# Mutating a minibinder against a MarR family regulator

The target is a DNA-binding MarR family transcriptional regulator from Brevundimonas.

Target sequence: MDQMLDRLLSDDDLAGPAVQALQIVEAAGRRGLRQCALAESVSLPAGTVSRLVDTLVKGDLVSRRPHPTDRRVTMLALTAAGGRRLDRRRADYGRLADALTPQAAEALRVVSPLLDLIAETLARSVKSEAA

Starting binder sequence: SARRVLEAMSRFFDPVERELVRAARERGDGELERDIRIIMAILQGRFNESFLRAVFGDENEEEEED

All structures and effects on binding described here are computed, and none has been tested by experiment.

## p.Arg34Leu + p.Ile39Phe + p.Arg53Tyr + p.Glu64Ala

In the starting binder, the first incumbent, Ile39 rests on target Leu100 and Ala104, and Arg53 lies near the like-charged target Arg90. Arg34 only grazes the target, and Glu64 has no steady partner.

This mutant should bind about as well as the incumbent, which is kept. Phe39 shifts to target Ala107 and Leu108, Tyr53 hydrogen-bonds to target Glu26, and Leu34 meets target Met1. Packing lost by binder Glu31 and Asp35 may offset these gains.

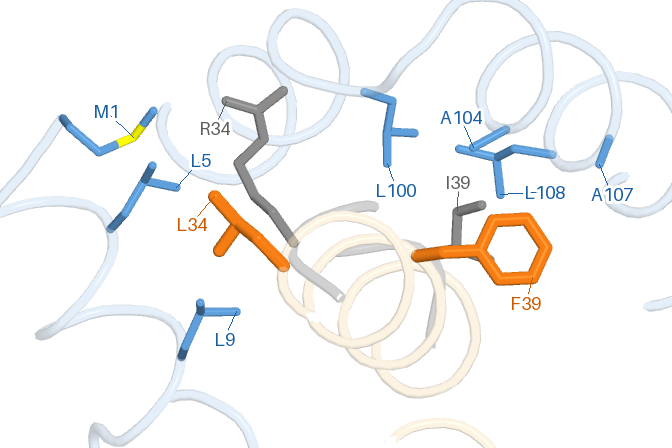
Mutations p.Ile39Phe + p.Arg34Leu near target Met1, Leu100 and Leu108, with old side chains gray, new ones orange and target residues blue. Only one of the repeated predictions is pictured each time, with dashes for its possible hydrogen bonds; the description keeps to bonds found in a majority of the models.

## p.Ala2Leu + p.Arg34Gln + p.Glu49Asp + p.Glu64Asp

Binder Glu49 forms a salt bridge with target Arg90 but sits close to target Glu26. The other three residues make little contact.

For this mutant, the model expects binding to hold, and the incumbent stays. The shorter Asp49 keeps the bridge and avoids the like charge, while Leu2 reaches target Ser41. These contacts do not explain the lack of gain.

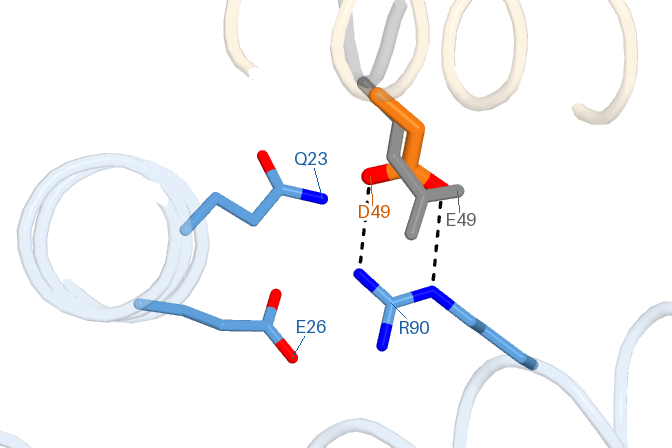
Mutation p.Glu49Asp with target Gln23, Glu26 and Arg90.

## p.Ser1Arg + p.Glu31Ser + p.Arg37Tyr + p.Glu59Leu

Binder Arg37 lies across target Leu5 and Leu9 and pairs with Asp6. Ser1 has a backbone hydrogen bond to target Glu129, Glu31 touches target Thr101, and Glu59 is free.

What happens to predicted binding is that it goes down. Tyr37 disengages and positions 1 and 31 loosen, probably outweighing a new backbone hydrogen bond between Leu59 and target Arg31.

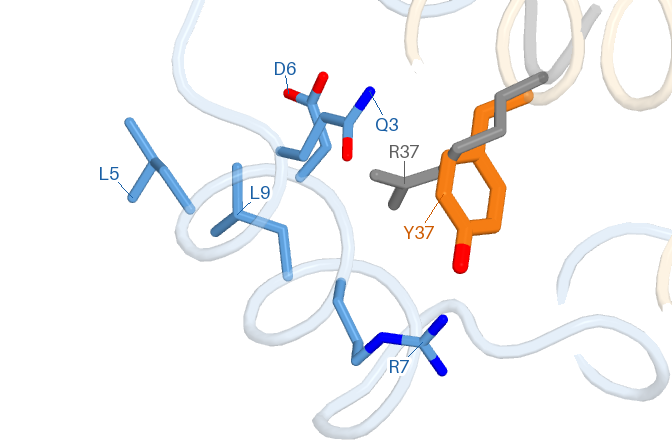
Mutation p.Arg37Tyr with target Leu5, Asp6 and Leu9.

## p.Arg34Met + p.Phe51His

Binder Phe51 covers target Ala119, Leu122, Ala123 and Val126, whereas Arg34 is peripheral.

As a result of these mutations, computed affinity decreases. His51 hydrogen-bonds to the backbone of target Ala119 but gives up Val126, and Met34 finds no partner. The smaller, more polar ring probably suits this hydrophobic patch less well.

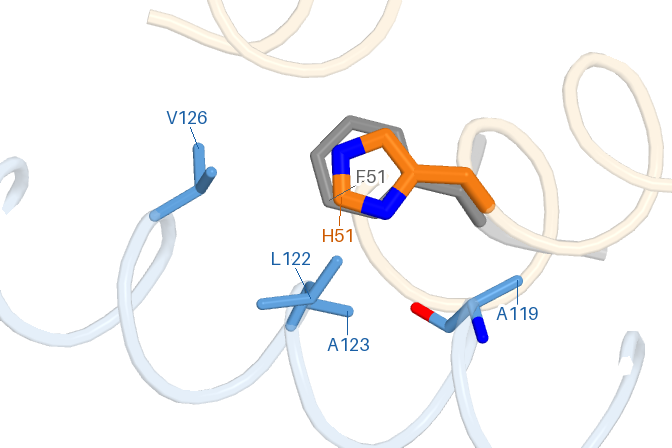
Mutation p.Phe51His with target Ala119, Leu122, Ala123 and Val126.

## p.Arg46Lys + p.Phe47Tyr

Binder Arg46 touches target Ser112 and pairs with Asp116. Phe47 nestles against target Ile118, Ala119 and Leu122.

This mutant is predicted to show much weaker binding than the incumbent. Lys46 loses the salt bridge, while Tyr47 keeps the same neighbors. Burying a hydroxyl among nonpolar groups may be costly, but the two effects cannot be separated.

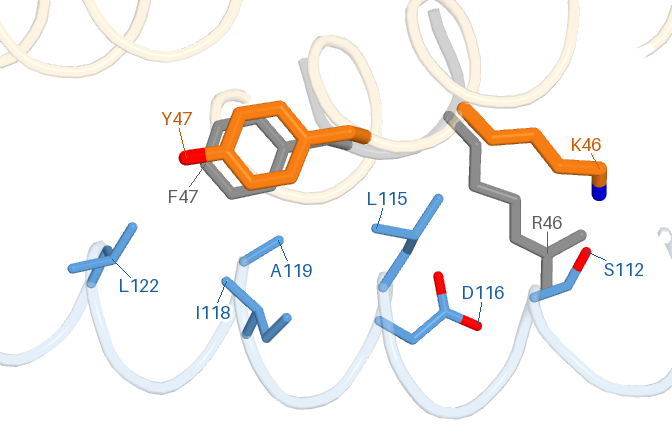
Mutations p.Phe47Tyr + p.Arg46Lys with target Asp116, Ile118 and Leu122.

## p.Arg3Lys + p.Arg37Tyr + p.Ile38Leu + p.Arg46Lys

Binder Arg3 hydrogen-bonds to the target backbone at Ala39, Glu40 and Val42. Ile38 contacts target Leu5, Leu96 and Leu100, while Arg37 and Arg46 pair with target Asp6 and Asp116, respectively.

Once these mutations are made, binding is expected to decrease. Leu38 and, this time, Lys46 preserve their contacts. Lys3 loses the hydrogen bonds and Tyr37 again disengages, making them the likelier causes.

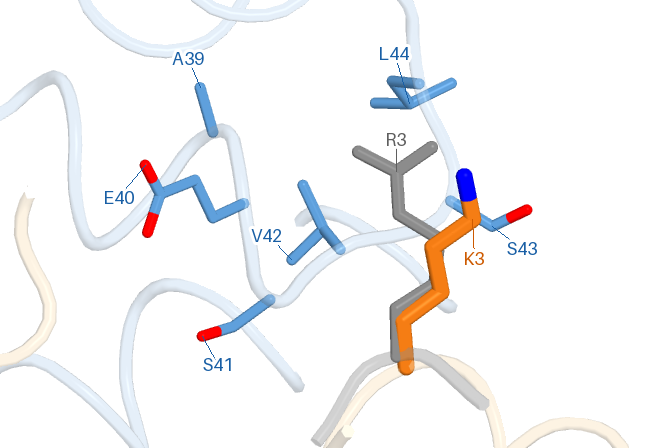
Mutation p.Arg3Lys with target Ala39 through Leu44.

## p.Ser50Arg + p.Glu64Tyr

Binder Ser50 hydrogen-bonds to target Asp116, and Glu64 makes no lasting contact.

In the model, this mutant should bind more tightly than the incumbent, and both mutations are carried forward. Arg50 lies on target Ala119 and forms salt bridges with Asp116 and Glu120, while Tyr64 skims target Arg31. A long cation spanning two acids is a plausible contributor, though neither mutation is tested alone.

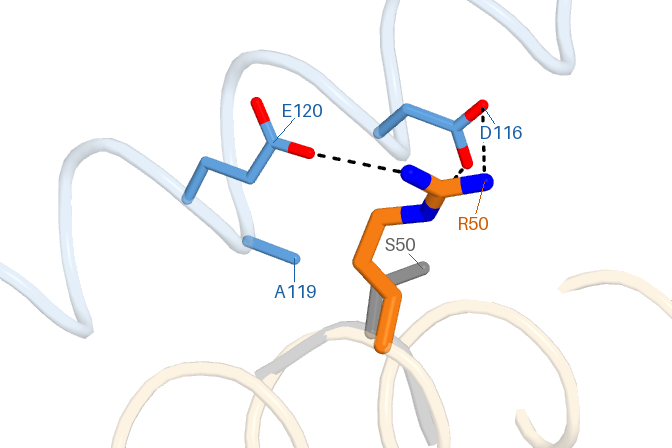
Mutation p.Ser50Arg with target Asp116, Ala119 and Glu120.

## p.Arg3Leu + p.Arg37Lys + p.Ile42Asp + p.Leu43Val

In the new incumbent, Ile42 contacts target Tyr93, Ala97 and Leu108, and Leu43 contacts target Leu108, Val111 and Leu115. Arg3 bonds to the target backbone, and Arg37 has no steady partner here.

For this mutant, the model expects binding to fall sharply. No reliable bound arrangement emerges, so new contacts are unknown. Placing the charge of Asp42 against a hydrophobic surface is a likely cause.

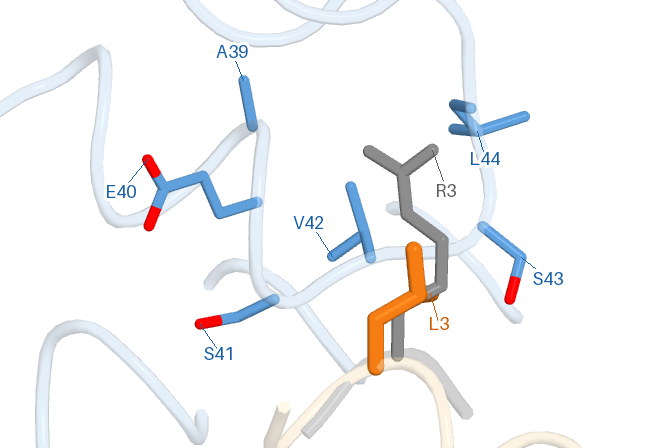
Mutation p.Arg3Leu with target Ala39 through Leu44.

## p.Arg50Asn + p.Leu52Phe

Binder Arg50 bridges target Asp116 and Glu120, and Leu52 touches target Ile24.

What happens to modeled binding is that it stays put, as does the incumbent. Asn50 keeps only a hydrogen bond to target Asp116, while Phe52 spreads over target Gln20, Gln23 and Ile24. Either the wider packing compensates or the salt bridges matter less than they appear to.

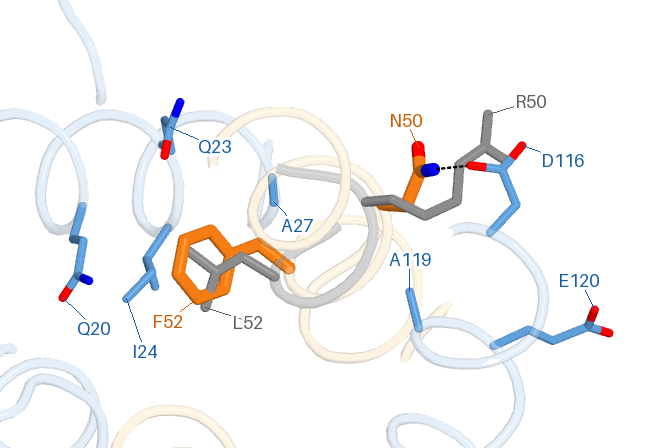
Mutations p.Leu52Phe + p.Arg50Asn with target Gln23, Ile24, Asp116 and Glu120.

## p.Ala2Val + p.Gly45Asn + p.Leu52Tyr + p.Asp66Ala

Binder Ala2 brushes target Ser41 and Val126, and Leu52 rests on target Ile24. Gly45 and Asp66 lack stable contacts.

As a result of these mutations, predicted affinity increases, and all four enter the incumbent. Asn45 hydrogen-bonds to target Gln23 and touches Tyr93, Tyr52 covers target Gln23 and Ile24, and Val2 meets target Ser41. Ala66 remains free. Filling unused space probably helps, although the credit cannot be divided.

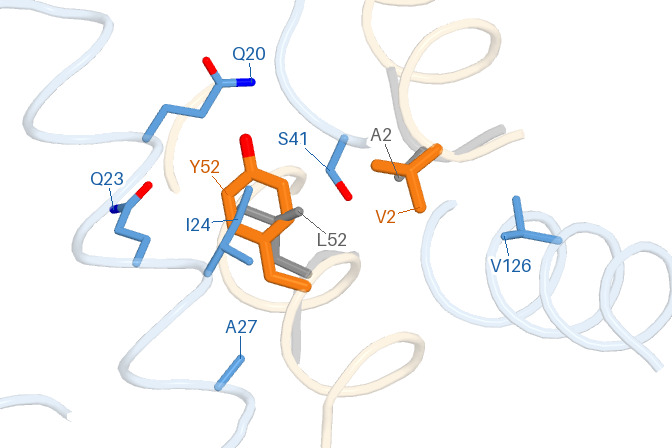
Mutations p.Leu52Tyr + p.Ala2Val with target Gln23, Ile24 and Ser41.

## p.Arg46Glu + p.Phe51Gln

Binder Arg46 pairs with target Asp116, and Phe51 lies on target Leu122, Ala123 and Val126.

This mutant is expected to show weaker binding than the incumbent. Both new side chains make only glancing contact. Glutamate cannot pair with an aspartate, and glutamine presumably replaces the ring's nonpolar surface poorly.

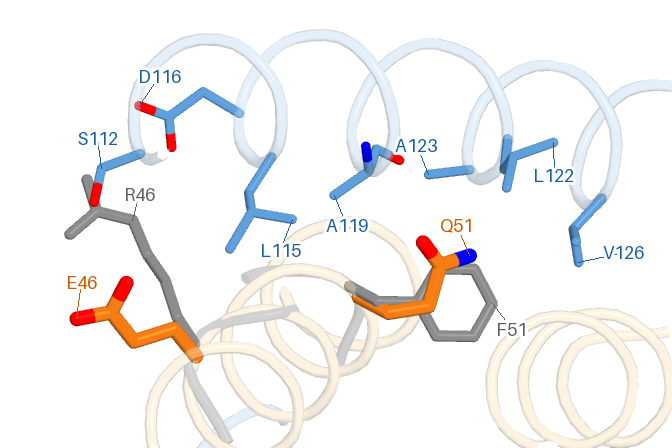
Mutations p.Phe51Gln + p.Arg46Glu with target Asp116, Leu122 and Val126.

## p.Val2Tyr + p.Ile42Leu + p.Gly57Phe + p.Glu61Gln

Binder Val2 touches target Ser41, and Ile42 contacts target Tyr93, Ala97 and Leu108. Gly57 grazes target Ala27, and Glu61 pairs with target Arg31.

Once these mutations are made, binding is expected to decrease. Leu42 keeps the same partners, Tyr2 adds target Val126, and Phe57 gains nothing. The cost may lie in the salt bridge that Gln61 cannot make, or in hydrogen bonds lost by binder Ser1 and Arg3.

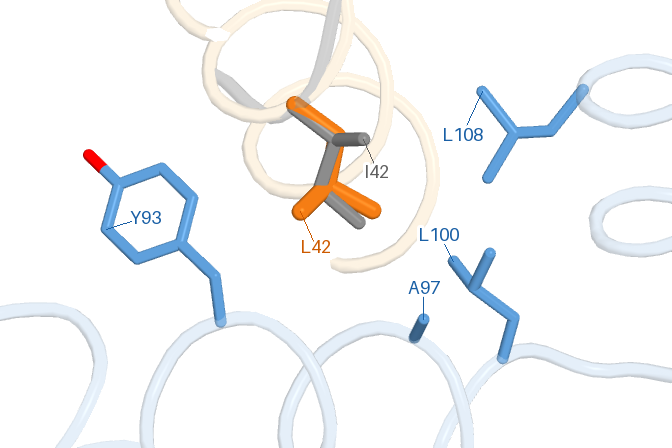
Mutation p.Ile42Leu with target Tyr93, Ala97 and Leu108.

## p.Leu6His + p.Ala54Ser + p.Glu61Ala + p.Glu63Arg

Binder Glu61 pairs with target Arg31, while Leu6, Ala54 and Glu63 scarcely reach the target.

By prediction, this mutant should bind about as well as the incumbent, which is retained. His6 meets target Gln20, Ser54 makes a backbone hydrogen bond with target Lys127, and Ala61 and Arg63 are unengaged. The lost salt bridge seems dispensable or compensated.

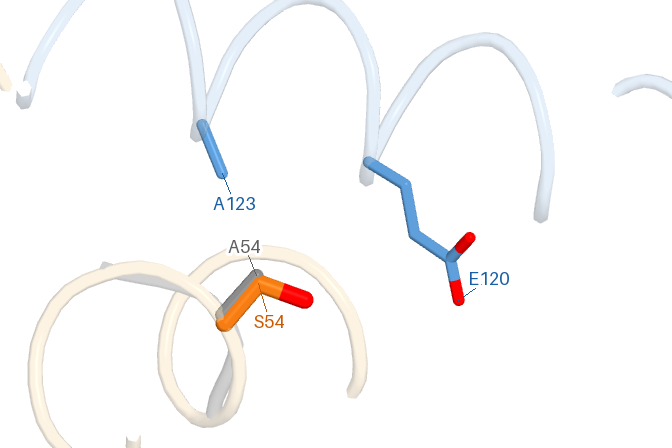
Mutation p.Ala54Ser with target Glu120 and Ala123.

## p.Arg3Leu + p.Phe13Leu + p.Tyr52Phe + p.Ala54Leu

Binder Arg3 bonds to the backbone of target Ala39 and Val42. Phe13 touches target Leu115, Tyr52 covers target Gln23 and Ile24, and Ala54 is marginal.

For this mutant, the model expects binding to hold, so the incumbent stands. Leu3 loses the hydrogen bonds and Leu13 detaches, but Phe52 adds target Gln20, and Leu54 settles on target Glu120 and Ala123. New packing may balance the losses, and Arg3 appears replaceable in this setting.

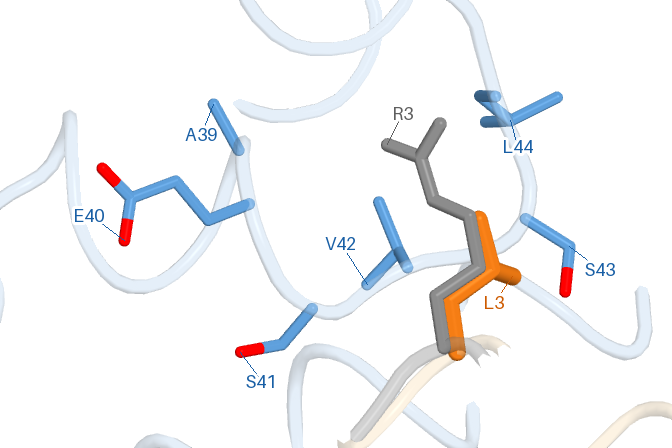
Mutation p.Arg3Leu with target Ala39, Val42 and Ser43.

## p.Arg50Val + p.Ala54Val

Binder Arg50 spans target Asp116 and Glu120, while Ala54 skims target Glu120, Ala123 and Lys127.

What happens to computed binding is that it stays level, and neither mutation is kept. Val50 contacts target Ala119 and Glu120, and Val54 contacts target Ala123 and gains a backbone hydrogen bond with Lys127. Nonpolar packing can apparently stand in for the salt bridges.

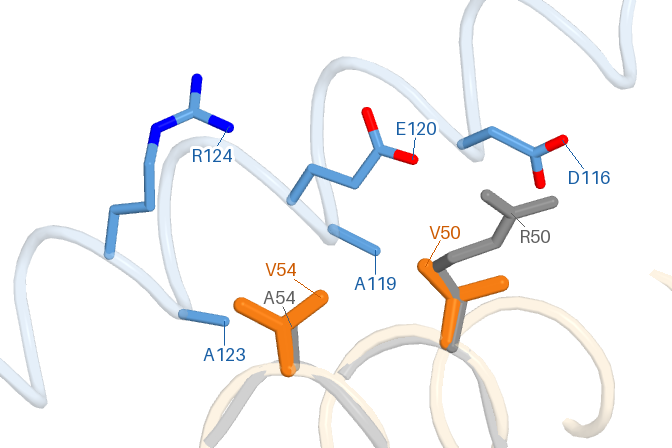
Mutations p.Arg50Val + p.Ala54Val with target Ala119, Glu120 and Ala123.

## p.Arg3Leu + p.Ile38Asn + p.Leu43Asp + p.Tyr64Leu

Binder Ile38 sits among target Leu5, Leu96 and Leu100, and Leu43 among target Leu108, Val111 and Leu115. Arg3 bonds to the target backbone, and Tyr64 leans on target Arg31.

As a result of these mutations, predicted affinity decreases. Asn38 retains only target Leu96, Asp43 only target Leu115 and Leu3 only target Ser43, while Leu64 detaches. Since Leu3 is tolerated in another mutant, polar groups facing the target's leucines are the likelier cause.

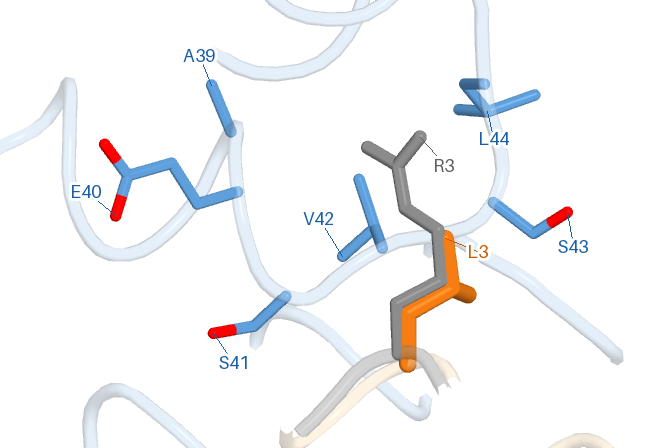
Mutation p.Arg3Leu with target Ala39 through Leu44.

## p.Val2Ala + p.Leu43Tyr + p.Phe47Asp + p.Glu63Asp

Binder Leu43 and Phe47 together cover the target's hydrophobic helix face from Leu108 to Leu122. Val2 touches target Ser41, and Glu63 grazes target Lys127.

This mutant is predicted to show far weaker binding than the incumbent. The binder shifts position, and Asp47 loses the ring's packing and lies near the like-charged target Asp116. Tyr43 bonds to the backbone of target Leu115 and Asp116 but abandons Leu108 and Val111, while Ala2 and Asp63 make little or no contact. Lost hydrophobic contact and charge repulsion probably dominate.

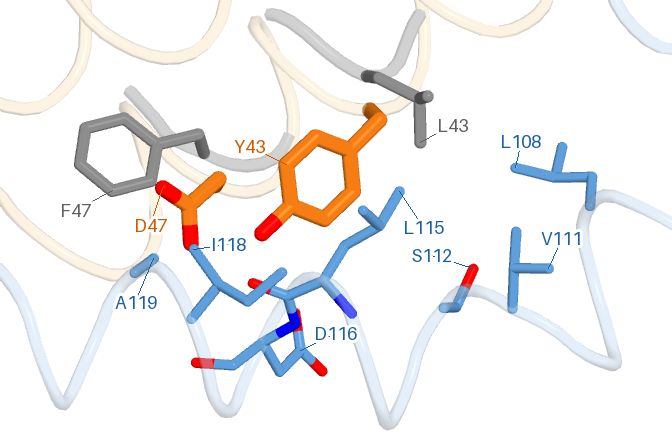
Mutations p.Leu43Tyr + p.Phe47Asp with target Leu108, Leu115, Asp116 and Ile118.

## The final design and what the target favors

The best design by prediction carries p.Ala2Val + p.Gly45Asn + p.Ser50Arg + p.Leu52Tyr + p.Glu64Tyr + p.Asp66Ala, and its interface is modeled with confidence.

Final binder sequence: SVRRVLEAMSRFFDPVERELVRAARERGDGELERDIRIIMAILQNRFNERFYRAVFGDENEEEYEA

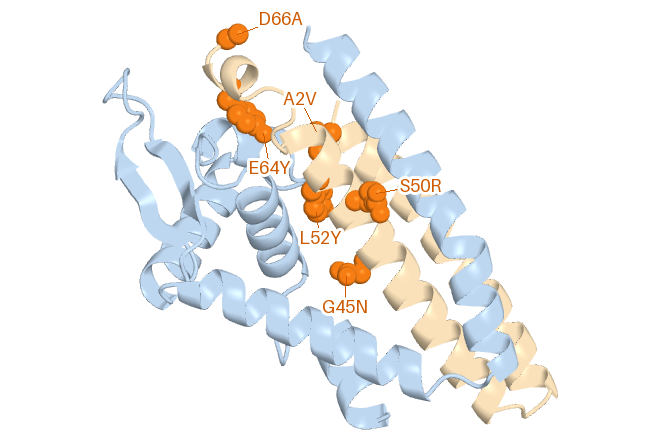
The final complex, with the target pale blue, the binder pale orange and side chains that differ from the start as orange spheres.

The predictions favor a hydrophobic stripe along the binder's second helix: aliphatic side chains at 38, 42 and 43 and phenylalanines at 47 and 51, facing target Leu96, Leu100, Leu108, Leu115 and Leu122. Beside it, they favor keeping binder Arg46 opposite target Asp116 and, less certainly, Arg37 opposite target Asp6.

Predicted gains come around this core, in combinations that include binder Val2, a hydrogen-bonding Asn45, Arg50 and an aromatic ring at 52. Binder positions 3, 50 and 61 can give up polar contacts when other contacts are added.

The changes to avoid are polar or charged groups in the stripe, especially aspartate, and loss of the positive charge at binder position 46. Because every mutant combines several mutations, these preferences remain inferences.